The binder covers a surface of a bacterial nucleotidyltransferase formed by a helix with exposed aromatic and aliphatic side chains, a neighbouring strand, and the charged loops and turns around them. It is a 63-residue minibinder that meets this surface with two helices.

Target sequence: MTAKEIKTKENVLELIRSNQDKIRSYGVRKLGLFGSFVRGEQKPESDIDLLVEFQQDKKSFDNFIQLAFFLEEILERRVELITIDALSPYIGPHIIKEVEYVNFSS

Starting binder sequence: MSRRERRKAVRARHLDRVLREHSEELNAIFFAATGSRDPPRGIRELKEAVREAIEELVEEELQ

Computed backbone of the complex, before any changes:
Amino acid sequence: MTAKEIKTKENVLELIRSNQDKIRSYGVRKLGLFGSFVRGEQKPESDIDLLVEFQQDKKSFDNFIQLAFFLEEILERRVELITIDALSPYIGPHIIKEVEYVNFSS
Amino acid sequence: MSRRERRKAVRARHLDRVLREHSEELNAIFFAATGSRDPPRGIRELKEAVREAIEELVEEELQ
């Protein structure tokens, strides 16, 4: 599936999973999808909202920005990438409730 | 090498250079944004500023 065919939650998760080796090379422990794509409310121009948890001592701007730009490259769309420790106390619980994580397996 | 692959390589080199040259400052801003009153907004603004800088460098090299 090419990125120009991204229309559904499943399309996004499939692309992330097929690129998991590169994504994990940036120190990613968990990567989850939330927002309009999870709720089925996305429009053709919707950003893709992703929540990242880095491995111990792997949270850095270098890893964050390289991951964000890589995700935008493979998804060919703007990505809103948020770290788990950047969730606000008011919005965070709602995001955690709906997030769907990619299962990284060997 | 295709045009897409060449542009991708040029972008990667400029990003690597920017990160090397500005590592401490960018890291400090990133961690400050994650502890701010509106972390998602601060993080978004930092990412967009870096994107704009990198795309300008890429365009200058490829002209």

All structures and outcomes here are computed predictions, not measurements. Each candidate carries one binder mutation and is compared with the parent sequence, the best design up to that point.

N27V, in the binder's first helix, gives a large predicted loss of affinity. The asparagine hydrogen-bonds to the backbone of target F61, whereas valine can only rest against that residue. Binder L19 also loses target D62, and binder F30 loses target K59 and S60, suggesting that the bond positions this stretch of helix. N27 is retained.

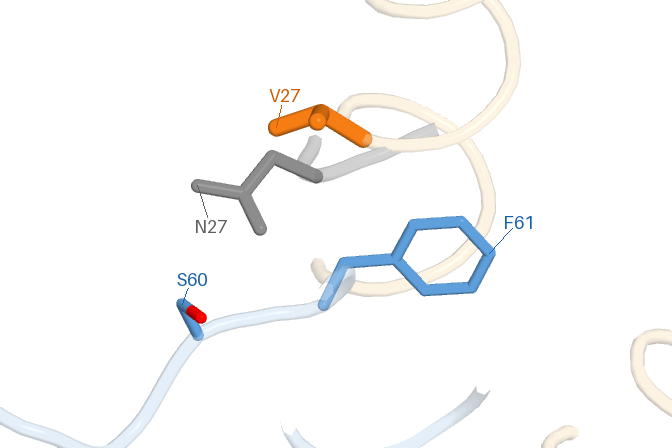
N27V beside target S60 and F61, with the old side chain in gray, the new one in orange and target residues in blue. Each close-up shows one of several predicted models, with close polar atoms joined by dashes; the description keeps to bonds found in a majority of the models.

With F30M, predicted affinity falls. The phenylalanine, also in the first helix, lies across target K59, S60, F61 and F64. Methionine reaches all but K59, which also slips away from binder F31 and T34. A flat, rigid ring probably supports this target loop better than a flexible chain, and F30 stays.

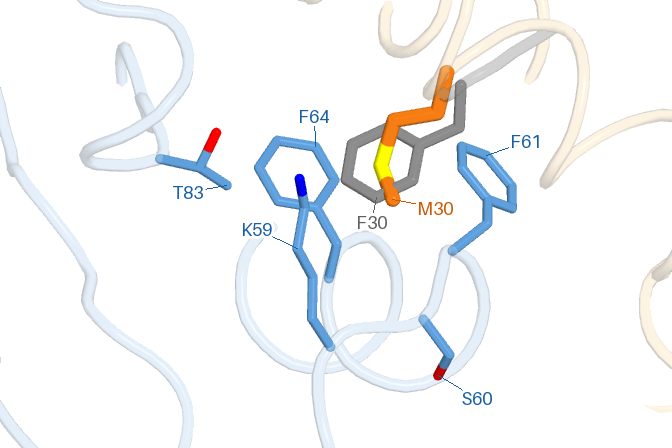
F30M with target K59, S60, F61, F64 and T83.

L26M is predicted to destabilize the complex greatly and is not kept. Both side chains reach from the first helix to target F61, and binder F30 and F31 even add contacts with target T83 and S60, respectively. The contacts do not explain the loss, although branched leucine may fit the ring better.

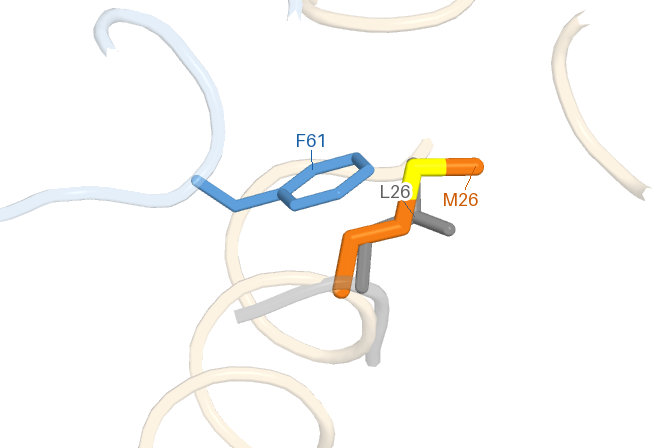
L26M next to target F61.

The N27W candidate is predicted to bind more weakly than the parent sequence. Tryptophan gives up the hydrogen bond to the target F61 backbone and only grazes S60 and F61, while binder F31 and T34 lose hold of target K59. Bulk appears to be no substitute for the small amide's polar contact, so asparagine remains.

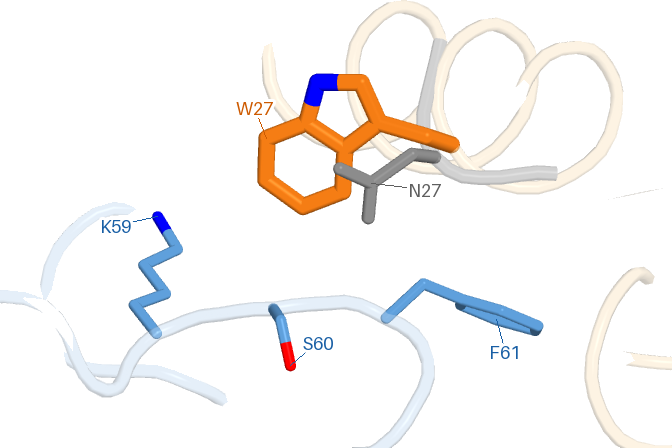
N27W near target K59, S60 and F61.

K47F, in the second helix, leaves predicted affinity about the same. Lysine lies along target I65 and F69, forms a salt bridge with E72 and hydrogen-bonds to the V79 backbone. Phenylalanine replaces these interactions with packing against target I65, A68, F69 and E72. The broader packing may offset the lost polar bonds, and the parent sequence is unchanged.

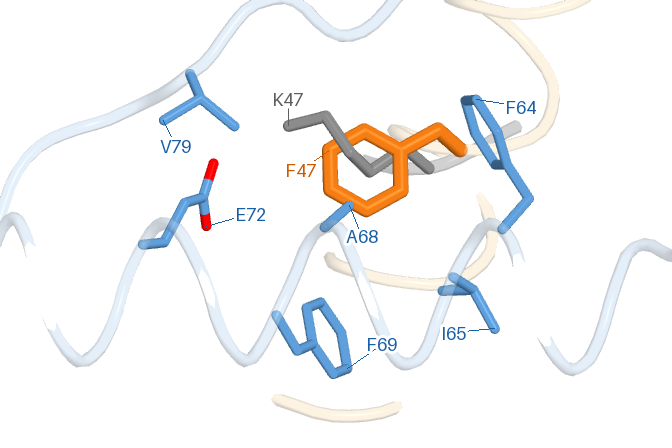
K47F among target F64, I65, A68, F69, E72 and V79.

Reversing a charge with E48R brings no clear predicted gain or loss. The second-helix glutamate pairs with target R78, while arginine finds no lasting partner. Binder R51 also loses contact with R78, so relief of that like-charge approach may compensate for the missing salt bridge. The mutation is not carried forward.

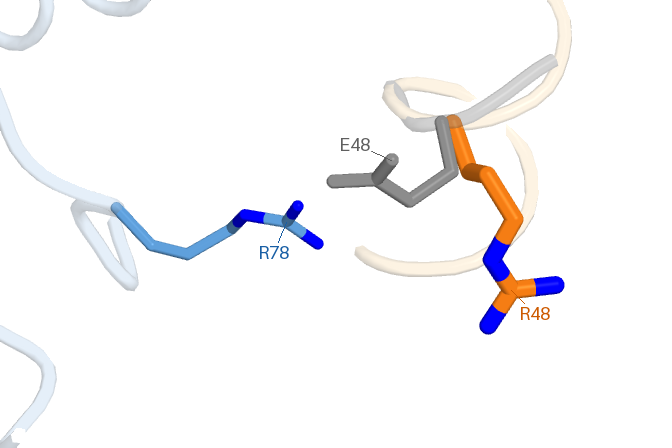
E48R and target R78.

Predicted affinity rises with P40R. Proline, near the start of the second helix, touches I82 on the target strand. Arginine preserves that contact and adds a salt bridge to target E80, although binder T34 loses its hydrogen bond to target K59. A long aliphatic stem with a positive tip plausibly suits this pairing of hydrophobic and acidic neighbours. The candidate becomes the parent sequence.

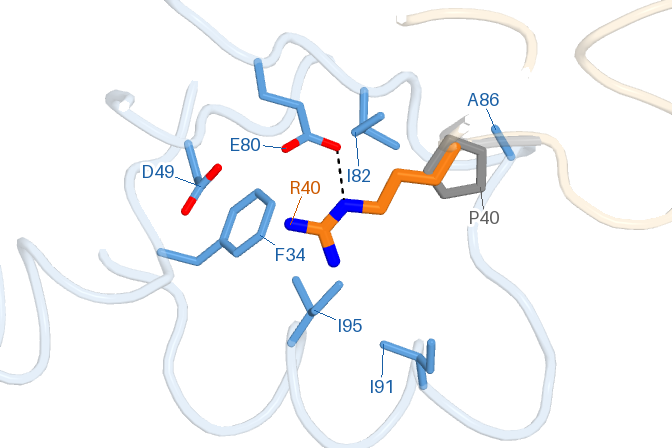
P40R with target F34, D49, E80, I82, A86, I91 and I95.

I43E has little effect on the predicted stability of the complex. In the second helix, isoleucine contacts target F64; glutamate instead sits against target T83 and hydrogen-bonds to its backbone and side chain. These bonds may repay the cost of placing a charge where a hydrophobic contact was. The parent sequence keeps I43.

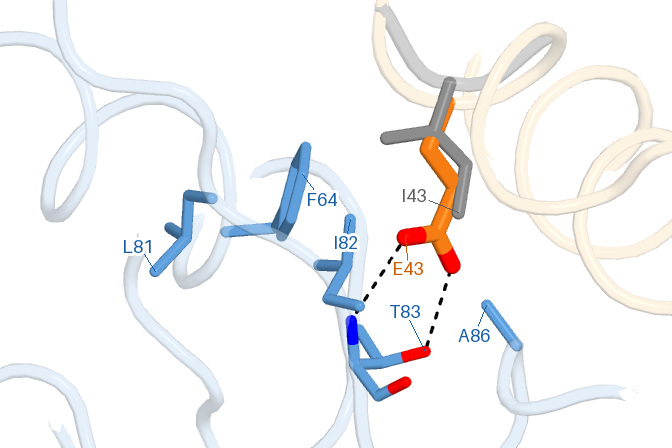
I43E beside target F64, L81, I82, T83 and A86.

For N27I, predicted affinity falls sharply, and the candidate is set aside. Isoleucine cannot bond to the target F61 backbone and makes only marginal contact there. Binder F30 loses target K59 and S60, and binder F31 loses K59. Valine, tryptophan and isoleucine all remove the same hydrogen bond, the likely common cause of their losses. Branching close to the helix backbone may add to the cost of valine and isoleucine.

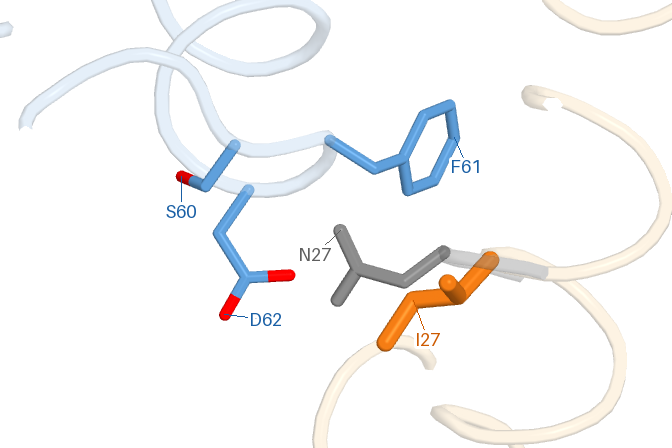
N27I near target S60, F61 and D62.

The E48S candidate is predicted to bind about as tightly as the parent sequence and is not adopted. In the current parent model, binder E48 lies near the like charge of target E72, whereas serine has no persistent target contact. Together with E48R, this suggests that the position contributes little on balance.

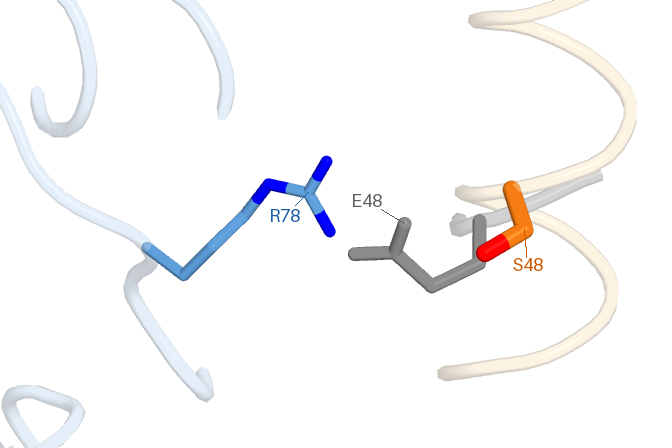
E48S shown with target R78.

P39W is predicted to destabilize the complex. Proline at the start of the second helix touches target A86, and tryptophan touches both A86 and I82, so lost contacts do not account for the result. Proline often suits the first turn of a helix, and its rigidity may matter more than added surface. P39 is retained.

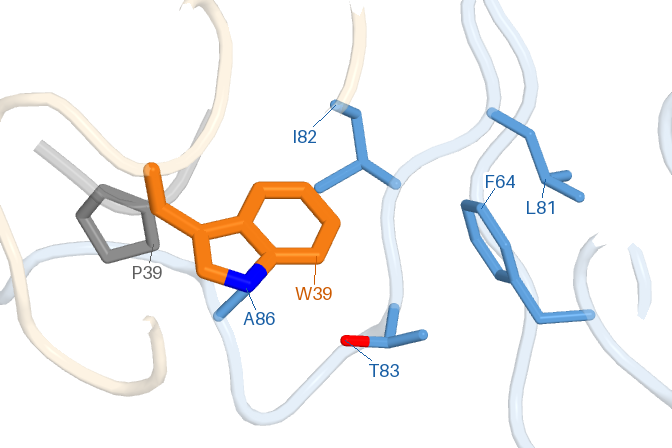
P39W with target F64, L81, I82, T83 and A86.

With F31Y, predicted affinity is essentially unchanged. Either ring extends from the first helix to lie against target K59, and the tyrosine hydroxyl adds a hydrogen bond to that residue's backbone. The new bond may do little more than replace bonds to water. The parent sequence keeps phenylalanine.

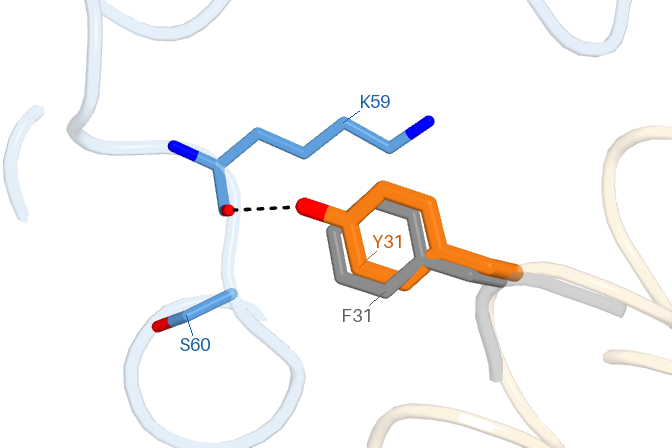
F31Y next to target K59 and S60.

V50M is predicted to stabilize the complex. Valine in the second helix contacts target F61 and F69, and the longer methionine holds both while also reaching I65 between them. The hydrogen bond from binder T34 to target K59 returns as well. Fuller coverage of the target helix's hydrophobic face is a likely reason for the gain, and M50 joins R40 in the parent sequence.

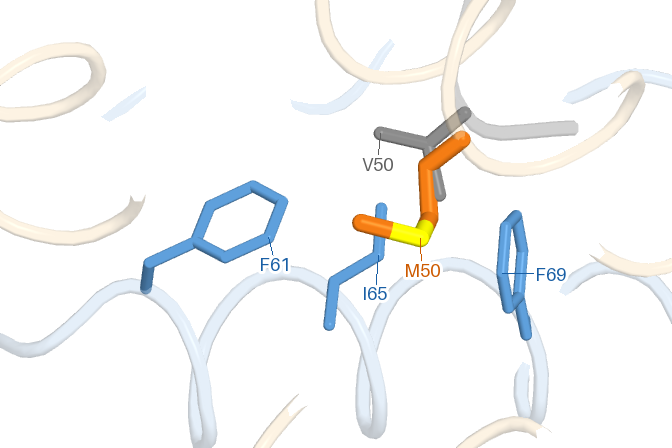
V50M against target F61, I65 and F69.

K47V makes no appreciable difference to predicted affinity. Valine maintains the lysine's contact with target I65 but loses the salt bridge to E72, and binder T34 no longer bonds to target K59. As with K47F, the charge seems dispensable when a nonpolar contact remains, perhaps because binder R51 also pairs with E72. Lysine stays.

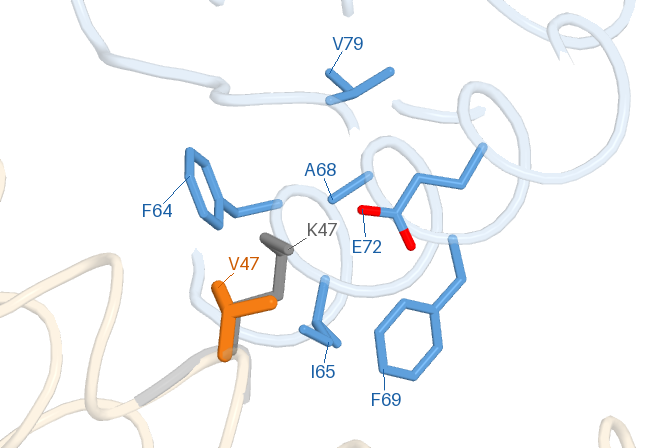
K47V among target F64, I65, A68, F69, E72 and V79.

The T34E candidate is predicted to bind more tightly. Threonine, late in the first helix, touches target K59 through packing and a hydrogen bond that comes and goes between candidates. Glutamate keeps the packing, forms a salt bridge with K59 and hydrogen-bonds to target T83. Linking the loop and strand in this way apparently outweighs both the nearby negative charge of target D85 and the lost salt bridge between binder R4 and target E76. The mutation is carried forward.

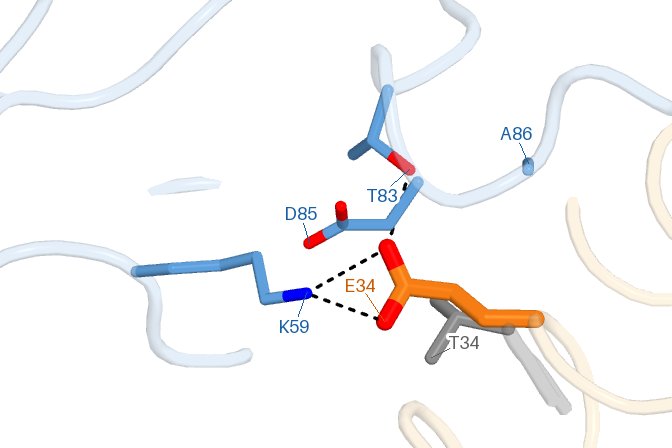
T34E with target K59, T83, D85 and A86.

Predicted affinity holds about level with I54V. Neither side chain at this second-helix position makes sustained contact with the target, which is consistent with the small effect of removing a methyl group. The parent sequence retains I54.

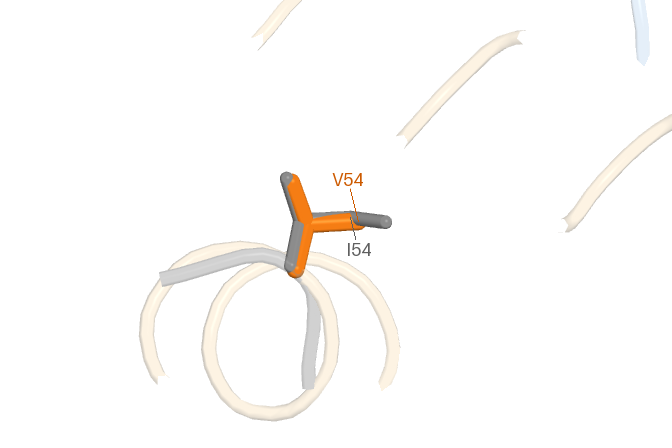
I54V, with no target residue close enough to be drawn.

The best design overall is P40R+V50M+T34E. It is predicted to bind far more tightly than the starting sequence, and its interface is modelled with confidence.

Final binder sequence: MSRRERRKAVRARHLDRVLREHSEELNAIFFAAEGSRDPRRGIRELKEAMREAIEELVEEELQ

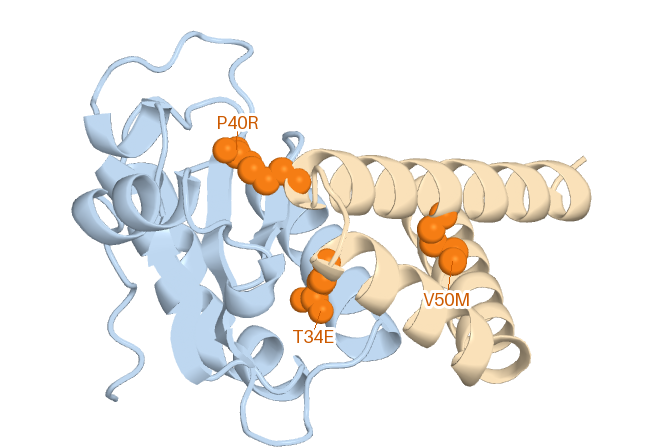
The final complex, with the target in pale blue, the binder in pale orange and the side chains that differ from the start as orange spheres.

The predictions favor a binder that covers target F61, F64, I65 and F69 with well-fitted hydrophobic side chains. Binder L15, L19, L26, F30, I43, L46 and M50 supply this surface, although positions 15, 19 and 46 are not varied here. Leucine is preferred at 26 and an aromatic ring at 30, while methionine helps at 50, where it extends the packing. Asparagine at binder position 27 appears to anchor the first helix to the target backbone. Around this core, the favored side chains are long and complementary in charge: binder E34 facing target K59 and T83, and binder R40 lying over target I82 and pairing, in the final model, with both D49 and E80.

Binder positions 31, 43, 47, 48 and 54 tolerate the substitutions tried without a predicted gain. The changes to avoid are hydrophobic replacements for N27, methionine at 26 or 30, and tryptophan in place of P39.